Student: What is the target?

Tutor: It is a methylated-DNA--[protein]-cysteine S-methyltransferase from Planctomycetales, a type of DNA repair protein.

Student: Here is the target sequence: MRQLELQQAVDDYFVTGILDWDLDRLDWQGISPFHRQVLLSCAKIPPGDTQTYGKLAATVGSPLAARAVGGAMANNRWPLVIPCHRVVGSNGKLTGYSGEGGVQTKRKLLDMERKLCKST

And the starting minibinder: QDDDDSLSAIIKILRKLFRKFMENMDDPDNFDAVKEFLRSLVEAAESASDSDDDSSVSSFVLSLSMLSDDDLKFIITVLRQLRMTQNFFFSD

Predicted starting complex, target first:
């Protein structure tokens, strides 16, 4: 029944901006401990909010590793469940190394999440 | 008010199209069929640009034709991201 659970979680995301999933149920095989820590911290960023690569690096105990955080975002296997679109550059720009659909998609996802949270 | 209507239309489209992806997640040919369906809707919207008053059929199809190219690209990109997530959830 995992397929139905994912369908419901994604439908709830399009209503509330919140995609609630048990991240321990993801298949972490082949993902380094560092990438896992980064992705789990990324998943804690609320809808409509952002976090910089450098701040995320500091949160996982590697404050000089912003480029390595970018690598973890580029290898994210679960977009939207792990919200890599909420991670942005330190200068406030949405320019990304690996955005599917680029900066425009990041902006629209953030705008959508902010409006969904307001409507709730 | 116009912002709420546009966003609401985009969300309704995403929810309907996502459900079709979930129903066909084990069949790559069905994913290609959905891509072809989206492409044909974009082409229809571009062909209907000579008249915005074209009441061609249903309000859903008309809503798709009234979306900007950027909105359509966004919808397609989100659906591709969801397909990627789905593939990694159920790969065993």
């Amino acid at each position: 029944m995992r397929q139905l659970e994912l369908q419901q979680a994604v439908d709830d995301y399009f209503v509330t901006g919140i995609l609630d999933w048990d991240l321990d149920r993801l298949d972490w095989q082949g993902i380094s401990p560092f990438h896992r820590q980064v992705l789990l911290s990324c998943a804690k960023i609320p809808p409509g909010d952002t976090q910089t690569y450098g701040k995320l690096a500091a949160t996982v105990g590697s404050p000089l590793a912003a480029r390595a955080v970018g690598g973890a975002m580029a290898n994210n296997r679960w977009p939207l469940v792990i919200p890599c679109h909420r991670v942005v550059g330190s200068n406030g720009k949405l320019t990304g190394y690996s955005g599917e659909g680029g900066v425009q998609t990041k902006r629209k996802l953030l705008d959508m999440e902010r409006k969904l949270c307001k409507s709730t | 008010q116009d912002d709420d209507d546009s966003l609401s239309a985009i969300i309704k489209i995403l929810r309907k199209l996502f459900r079709k992806f979930m129903e066909n997640m084990d069949d790559p040919d069905n994913f290609d069929a959905v891509k072809e369906f989206l492409r044909s809707l974009v082409e229809a919207a571009e062909s209907a640009s000579d008249s915005d008053d074209d009441s061609s059929v249903s309000s859903f199809v008309l809503s798709l034709s009234m979306l900007s190219d950027d909105d359509l690209k966004f919808i397609i990109t989100v659906l591709r991201q969801l397909r990627m997530t789905q593939n990694f959830f159920f790969s065993d």

Where do they meet?

Tutor: The binder's first and fourth helices cover a site formed by the target's helical stretches Arg2 to Val15 and Thr105 to Leu116, along with loop residues including Trp21, Leu26 and Arg77 to Val81. All structures and outcomes here are computed predictions, not laboratory measurements.

Student: What does the first step, Q81L in the binder's fourth helix, do?

Tutor: Predicted binding is much stronger. Both glutamine and leucine rest against target Pro79, whose nonpolar ring probably suits leucine better. Binder Phe18 also gains contact with target Asp11 and Phe14. The change is carried forward.

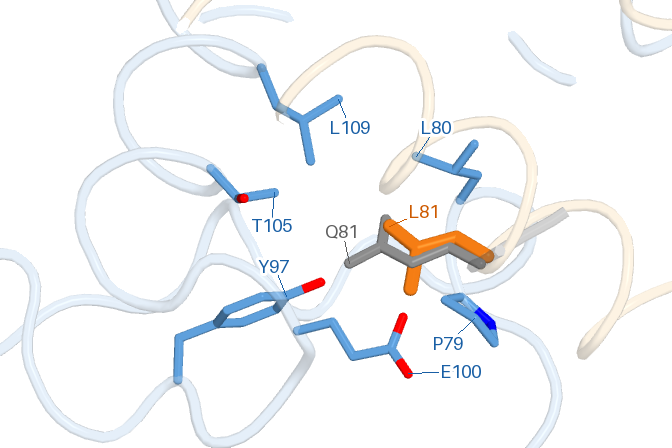
Q81L near target Pro79, Leu80 and Tyr97, with the old side chain gray, the new one orange and target residues blue. Here and below, any dashes link polar atoms that lie close in one sampled model; a bond that most other predictions lack is treated as absent in the text.

Student: What about D4L, in the first helix?

Tutor: It is predicted to be tolerated, with no gain. A salt bridge to target Lys115 gives way to nonpolar contact with the same lysine, perhaps an even trade. Asp4 stays.

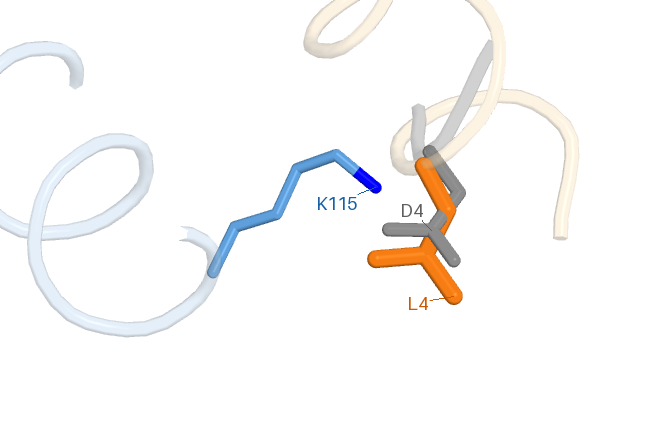
D4L beside target Lys115.

Student: And F31L, in the second helix?

Tutor: The predicted effect is neutral. Neither side chain makes lasting contact with the target, so the binder keeps Phe31.

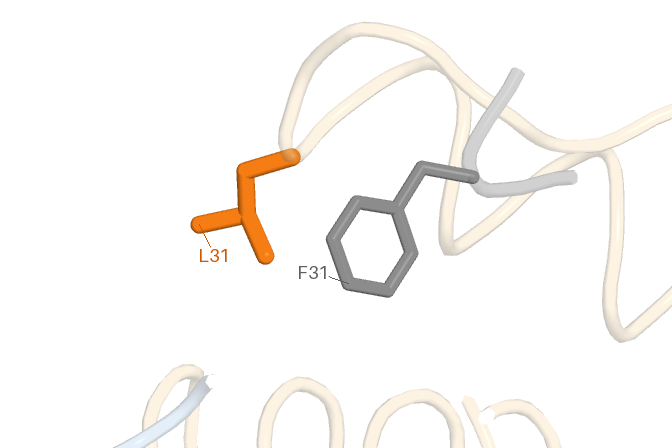
F31L, with the old binder laid onto the new pose and no target residue close enough to draw.

Student: How do K16I, T77S, F89I and D92Q fare together?

Tutor: Predicted binding is about the same, and none is kept. Binder position 16 stays clear of the target, Ser77 loses target Glu100, and Gln92 reaches target Asp27. Binder Ile89 gives up target Trp78, Val81 and a backbone hydrogen bond to Arg2. Gains and losses may cancel, but this step cannot separate them.

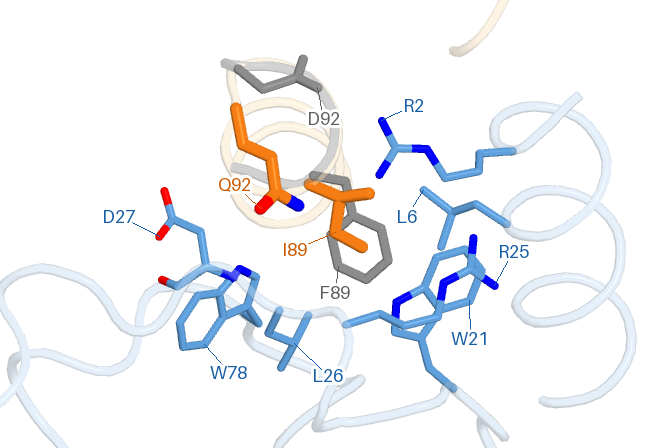
F89I and D92Q near target Arg2, Trp21, Asp27 and Trp78.

Student: What happens with R39K?

Tutor: It is predicted to be tolerated, without benefit. The charge is conserved, and neither residue engages the target from the second helix. Arg39 remains.

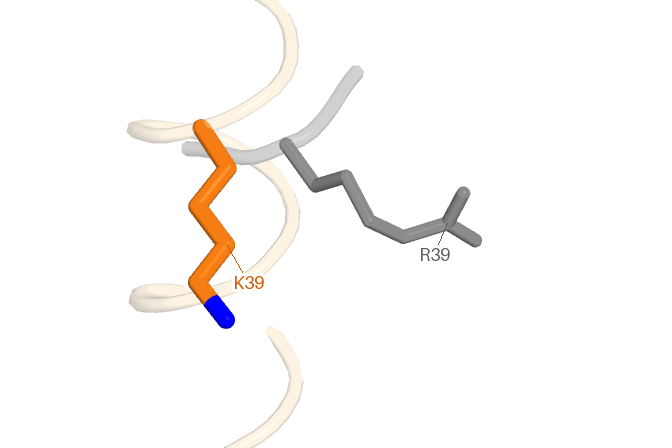
R39K, with no target residue near enough to be drawn.

Student: And L7F, in the first helix?

Tutor: The predicted effect is negative. Leucine lies against target Asp111, Met112 and Lys115, while phenylalanine trades Asp111 for Leu116. Binder Ile11 loses that same Leu116, and binder Ser8 loses its hydrogen bond to target Lys115. The ring seems to displace its neighbors, and Leu7 stays.

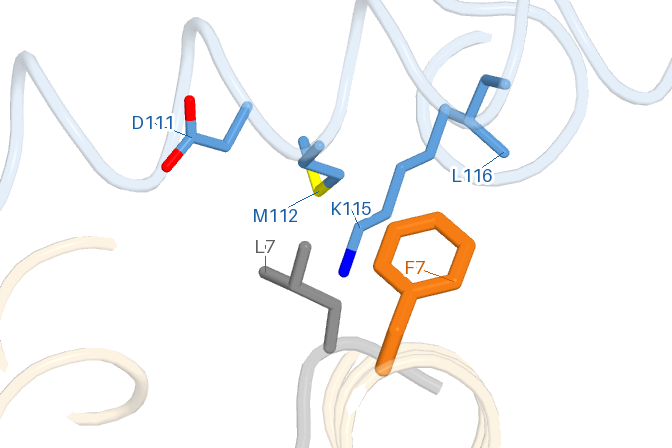
L7F among target Asp111, Met112, Lys115 and Leu116.

Student: What does E23N do?

Tutor: Predicted binding is essentially unchanged. Glutamate only grazes target Gln3 and Gln7, whereas asparagine hydrogen-bonds to both. Such bonds may merely replace bonds to water, and the change is not adopted.

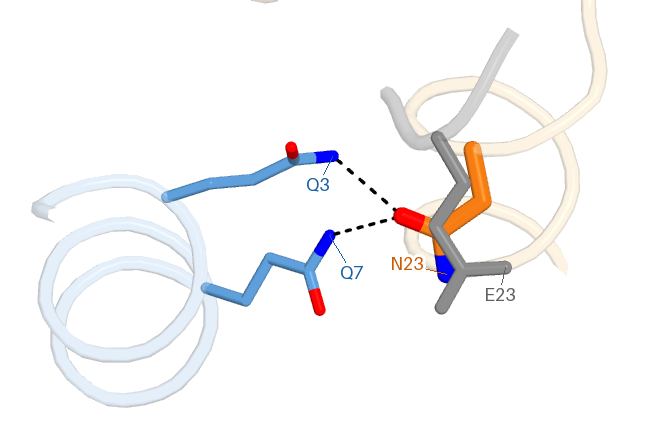
E23N beside target Gln3 and Gln7.

Student: What about D4E, F18L, M25P and R80H at once?

Tutor: The set is predicted to be severely damaging and is dropped. The complex cannot be modelled reliably, so the new contacts are unknown. Beforehand, binder Phe18 covers target Gln7, Val10, Asp11 and Phe14, while binder Asp4 and Arg80 form salt bridges to target Lys115 and Glu100. Shrinking Phe18 or losing Arg80's charge could matter, but neither is tested alone.

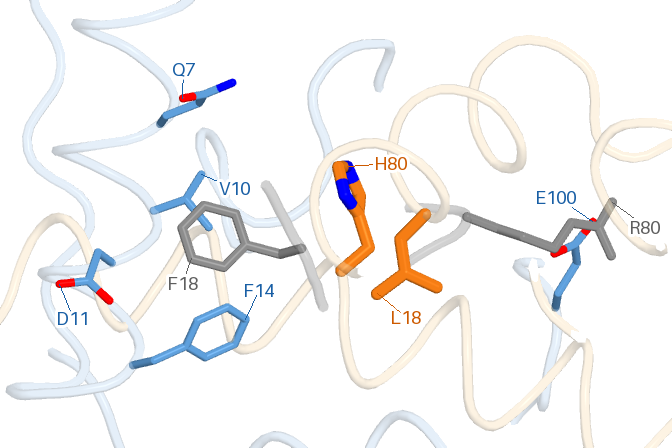
F18L and R80H, laid onto the earlier design's pose, near target Val10, Phe14 and Glu100.

Student: And L14F by itself?

Tutor: Predicted binding is far weaker. Binder Leu14 touches the target's own Phe14, but with the substitution no dependable binding arrangement emerges. There may be too little room for a rigid ring, so leucine stays.

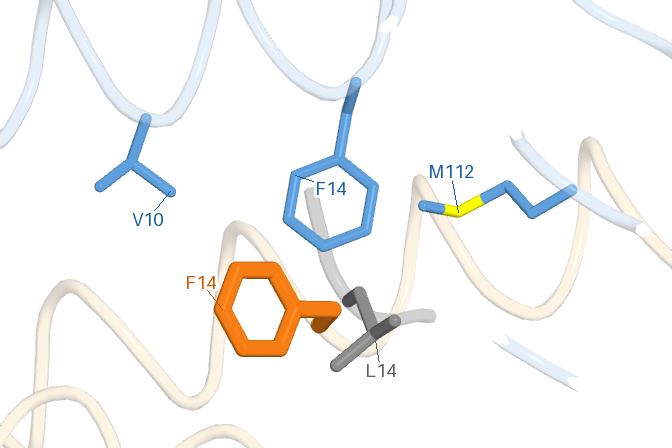
Binder L14F near target Val10, Phe14 and Met112.

Student: How about D4E, F18W, L81V and L82W?

Tutor: The predicted effect is strongly negative, again leaving the binder's placement uncertain. Binder Leu82 normally nestles among target Val10, Phe14 and Leu80, and Phe18 shares the first two partners. Tryptophans at both positions might overcrowd that patch, and valine might fall short of target Pro79. No single change can be blamed, and all are discarded.

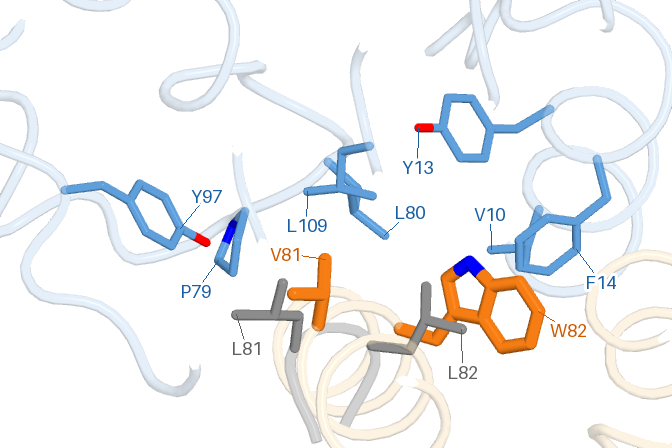
L81V and L82W, laid onto the earlier design's pose, near target Val10, Phe14, Pro79 and Leu80.

Student: What does F89I do alone?

Tutor: It is predicted to be advantageous and joins the best design so far. Isoleucine keeps target Leu6, Trp21 and Leu26, but loses Trp78, Val81 and the backbone bond to Arg2. Binder Phe90 gains target Leu6. A smaller hydrophobic residue may let the helix end settle better, a benefit apparently masked by the accompanying changes earlier.

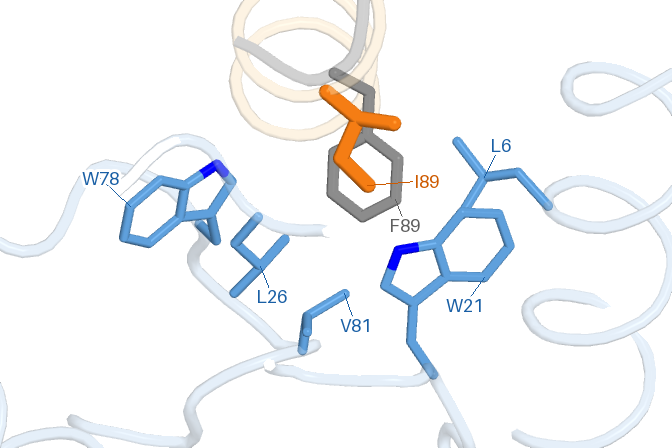
F89I among target Leu6, Trp21, Leu26 and Trp78.

Student: And M25P, M84R, F88Q and D92Q together?

Tutor: Predicted binding is stronger, and all four are carried forward. Binder Arg84 keeps target Pro79 but loses Arg77, and binder Gln88 keeps target Arg77 but loses Trp78. In the binder's loops, Pro25 has no regular partner and Gln92 just brushes target Arg2 and Asp27. These contacts do not explain the gain, which belongs to the group.

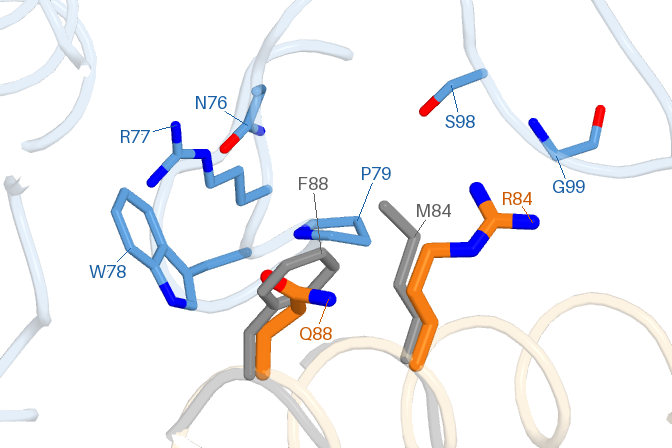
M84R and F88Q beside target Arg77, Trp78 and Pro79.

Student: What about L7E?

Tutor: It is predicted to be damaging. Glutamate forms a salt bridge with target Lys115 but abandons Asp111 and Met112, and binder Ser8 again loses its hydrogen bond. As with phenylalanine, replacing leucine seems to upset a close fit, which the new charge pair does not make up for. Leu7 is retained.

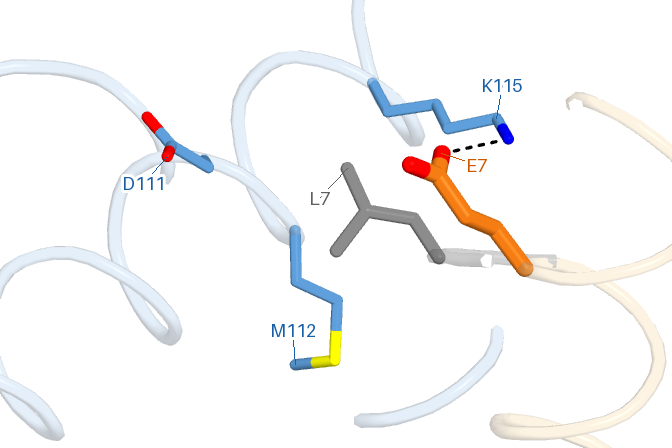
L7E near target Asp111, Met112 and Lys115.

Student: What comes of F90L, at the end of the fourth helix?

Tutor: The predicted effect is positive, and the best design so far takes it on. Leucine keeps target Arg2 and Gln3 while releasing Leu6. Binder Ile89 recovers the backbone hydrogen bond to target Arg2, and binder Glu23 meets target Gln7. Less bulk here plausibly lets the neighbors sit closer.

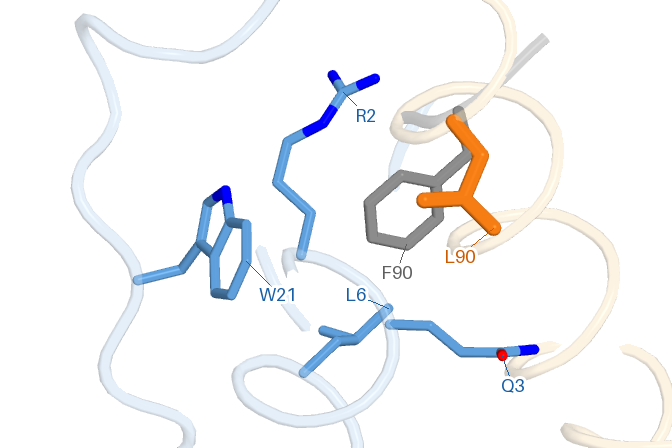
F90L near target Arg2, Gln3 and Leu6.

Student: And M22I, in the first helix?

Tutor: Predicted binding is weaker. Methionine reaches target Leu6, Gln7 and Val10, with a backbone hydrogen bond to Gln3. Isoleucine only skims Gln7, and binder Glu23 loses its contact there. The shorter, branched side chain probably lacks the reach, so Met22 stays.

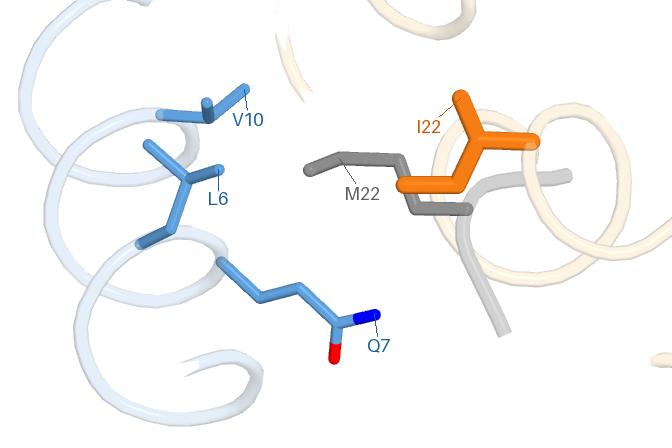
M22I beside target Leu6, Gln7 and Val10.

Student: What about L14M?

Tutor: Its predicted effect is negative. Methionine still touches target Phe14, but binder Val78 loses that ring and binder Glu23 loses target Gln7. Since phenylalanine also fares worse here, leucine's particular shape seems to matter beyond being hydrophobic. It is kept.

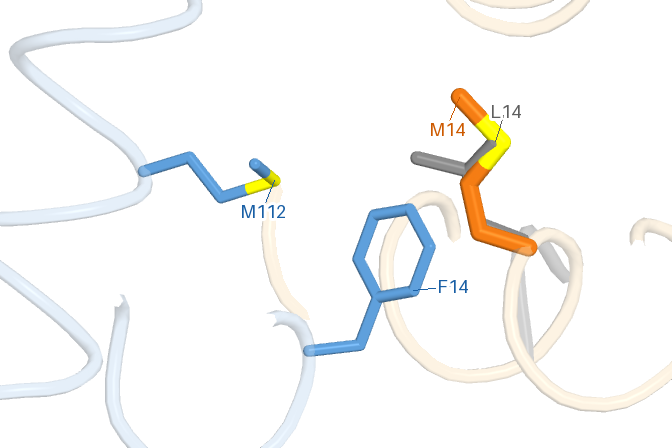
Binder L14M near target Phe14 and Met112.

Student: And T77H, in the fourth helix?

Tutor: It is predicted to be tolerated, but no better. Threonine hardly reaches target Glu100 and Thr105, whereas histidine lies against Glu100 and Gly101 and hydrogen-bonds to Thr105. The added contacts bring no predicted advantage, and Thr77 remains.

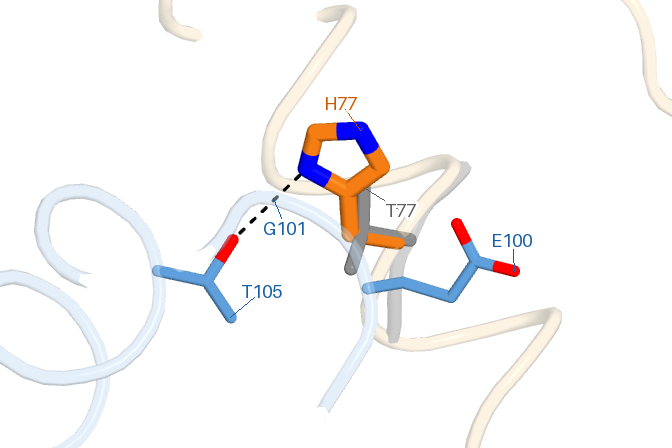
T77H near target Glu100, Gly101 and Thr105.

Student: Which design is best overall?

Tutor: The one carrying M25P, Q81L, M84R, F88Q, F89I, F90L and D92Q. Its modelled interface is confident, and its predicted binding is far stronger than at the start.

Its sequence is: QDDDDSLSAIIKILRKLFRKFMENPDDPDNFDAVKEFLRSLVEAAESASDSDDDSSVSSFVLSLSMLSDDDLKFIITVLRLLRRTQNQILSQ

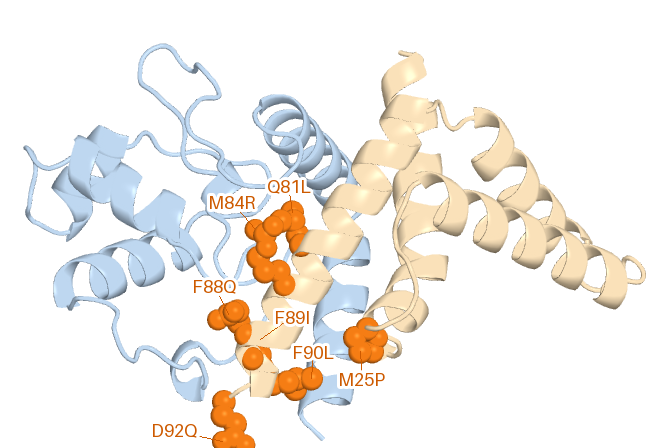
The final complex, with the target pale blue, the binder pale orange and side chains that differ from the start as orange spheres.

Student: So what does this target want from a binder?

Tutor: The predictions favor a closely fitted hydrophobic center. Binder Leu14, Phe18, Val78 and Leu82 surround target Phe14, with leucine preferred at 14. They also favor leucine at binder position 81 against target Pro79, leucine at 7 against target Met112, and a long, flexible methionine at 22 reaching target Leu6 and Val10. At binder positions 89 and 90, isoleucine and leucine do better than phenylalanine.

Around this center, binder Asp4, Arg15, Asp71 and Arg80 pair with target Lys115, Asp11, Lys108 and Glu100, though the first of these salt bridges appears dispensable. The predictions argue against an aromatic ring at binder position 7 or 14, methionine at 14, glutamate at 7 and isoleucine at 22. Extra hydrogen bonds from binder position 23 or 77 offer no expected gain.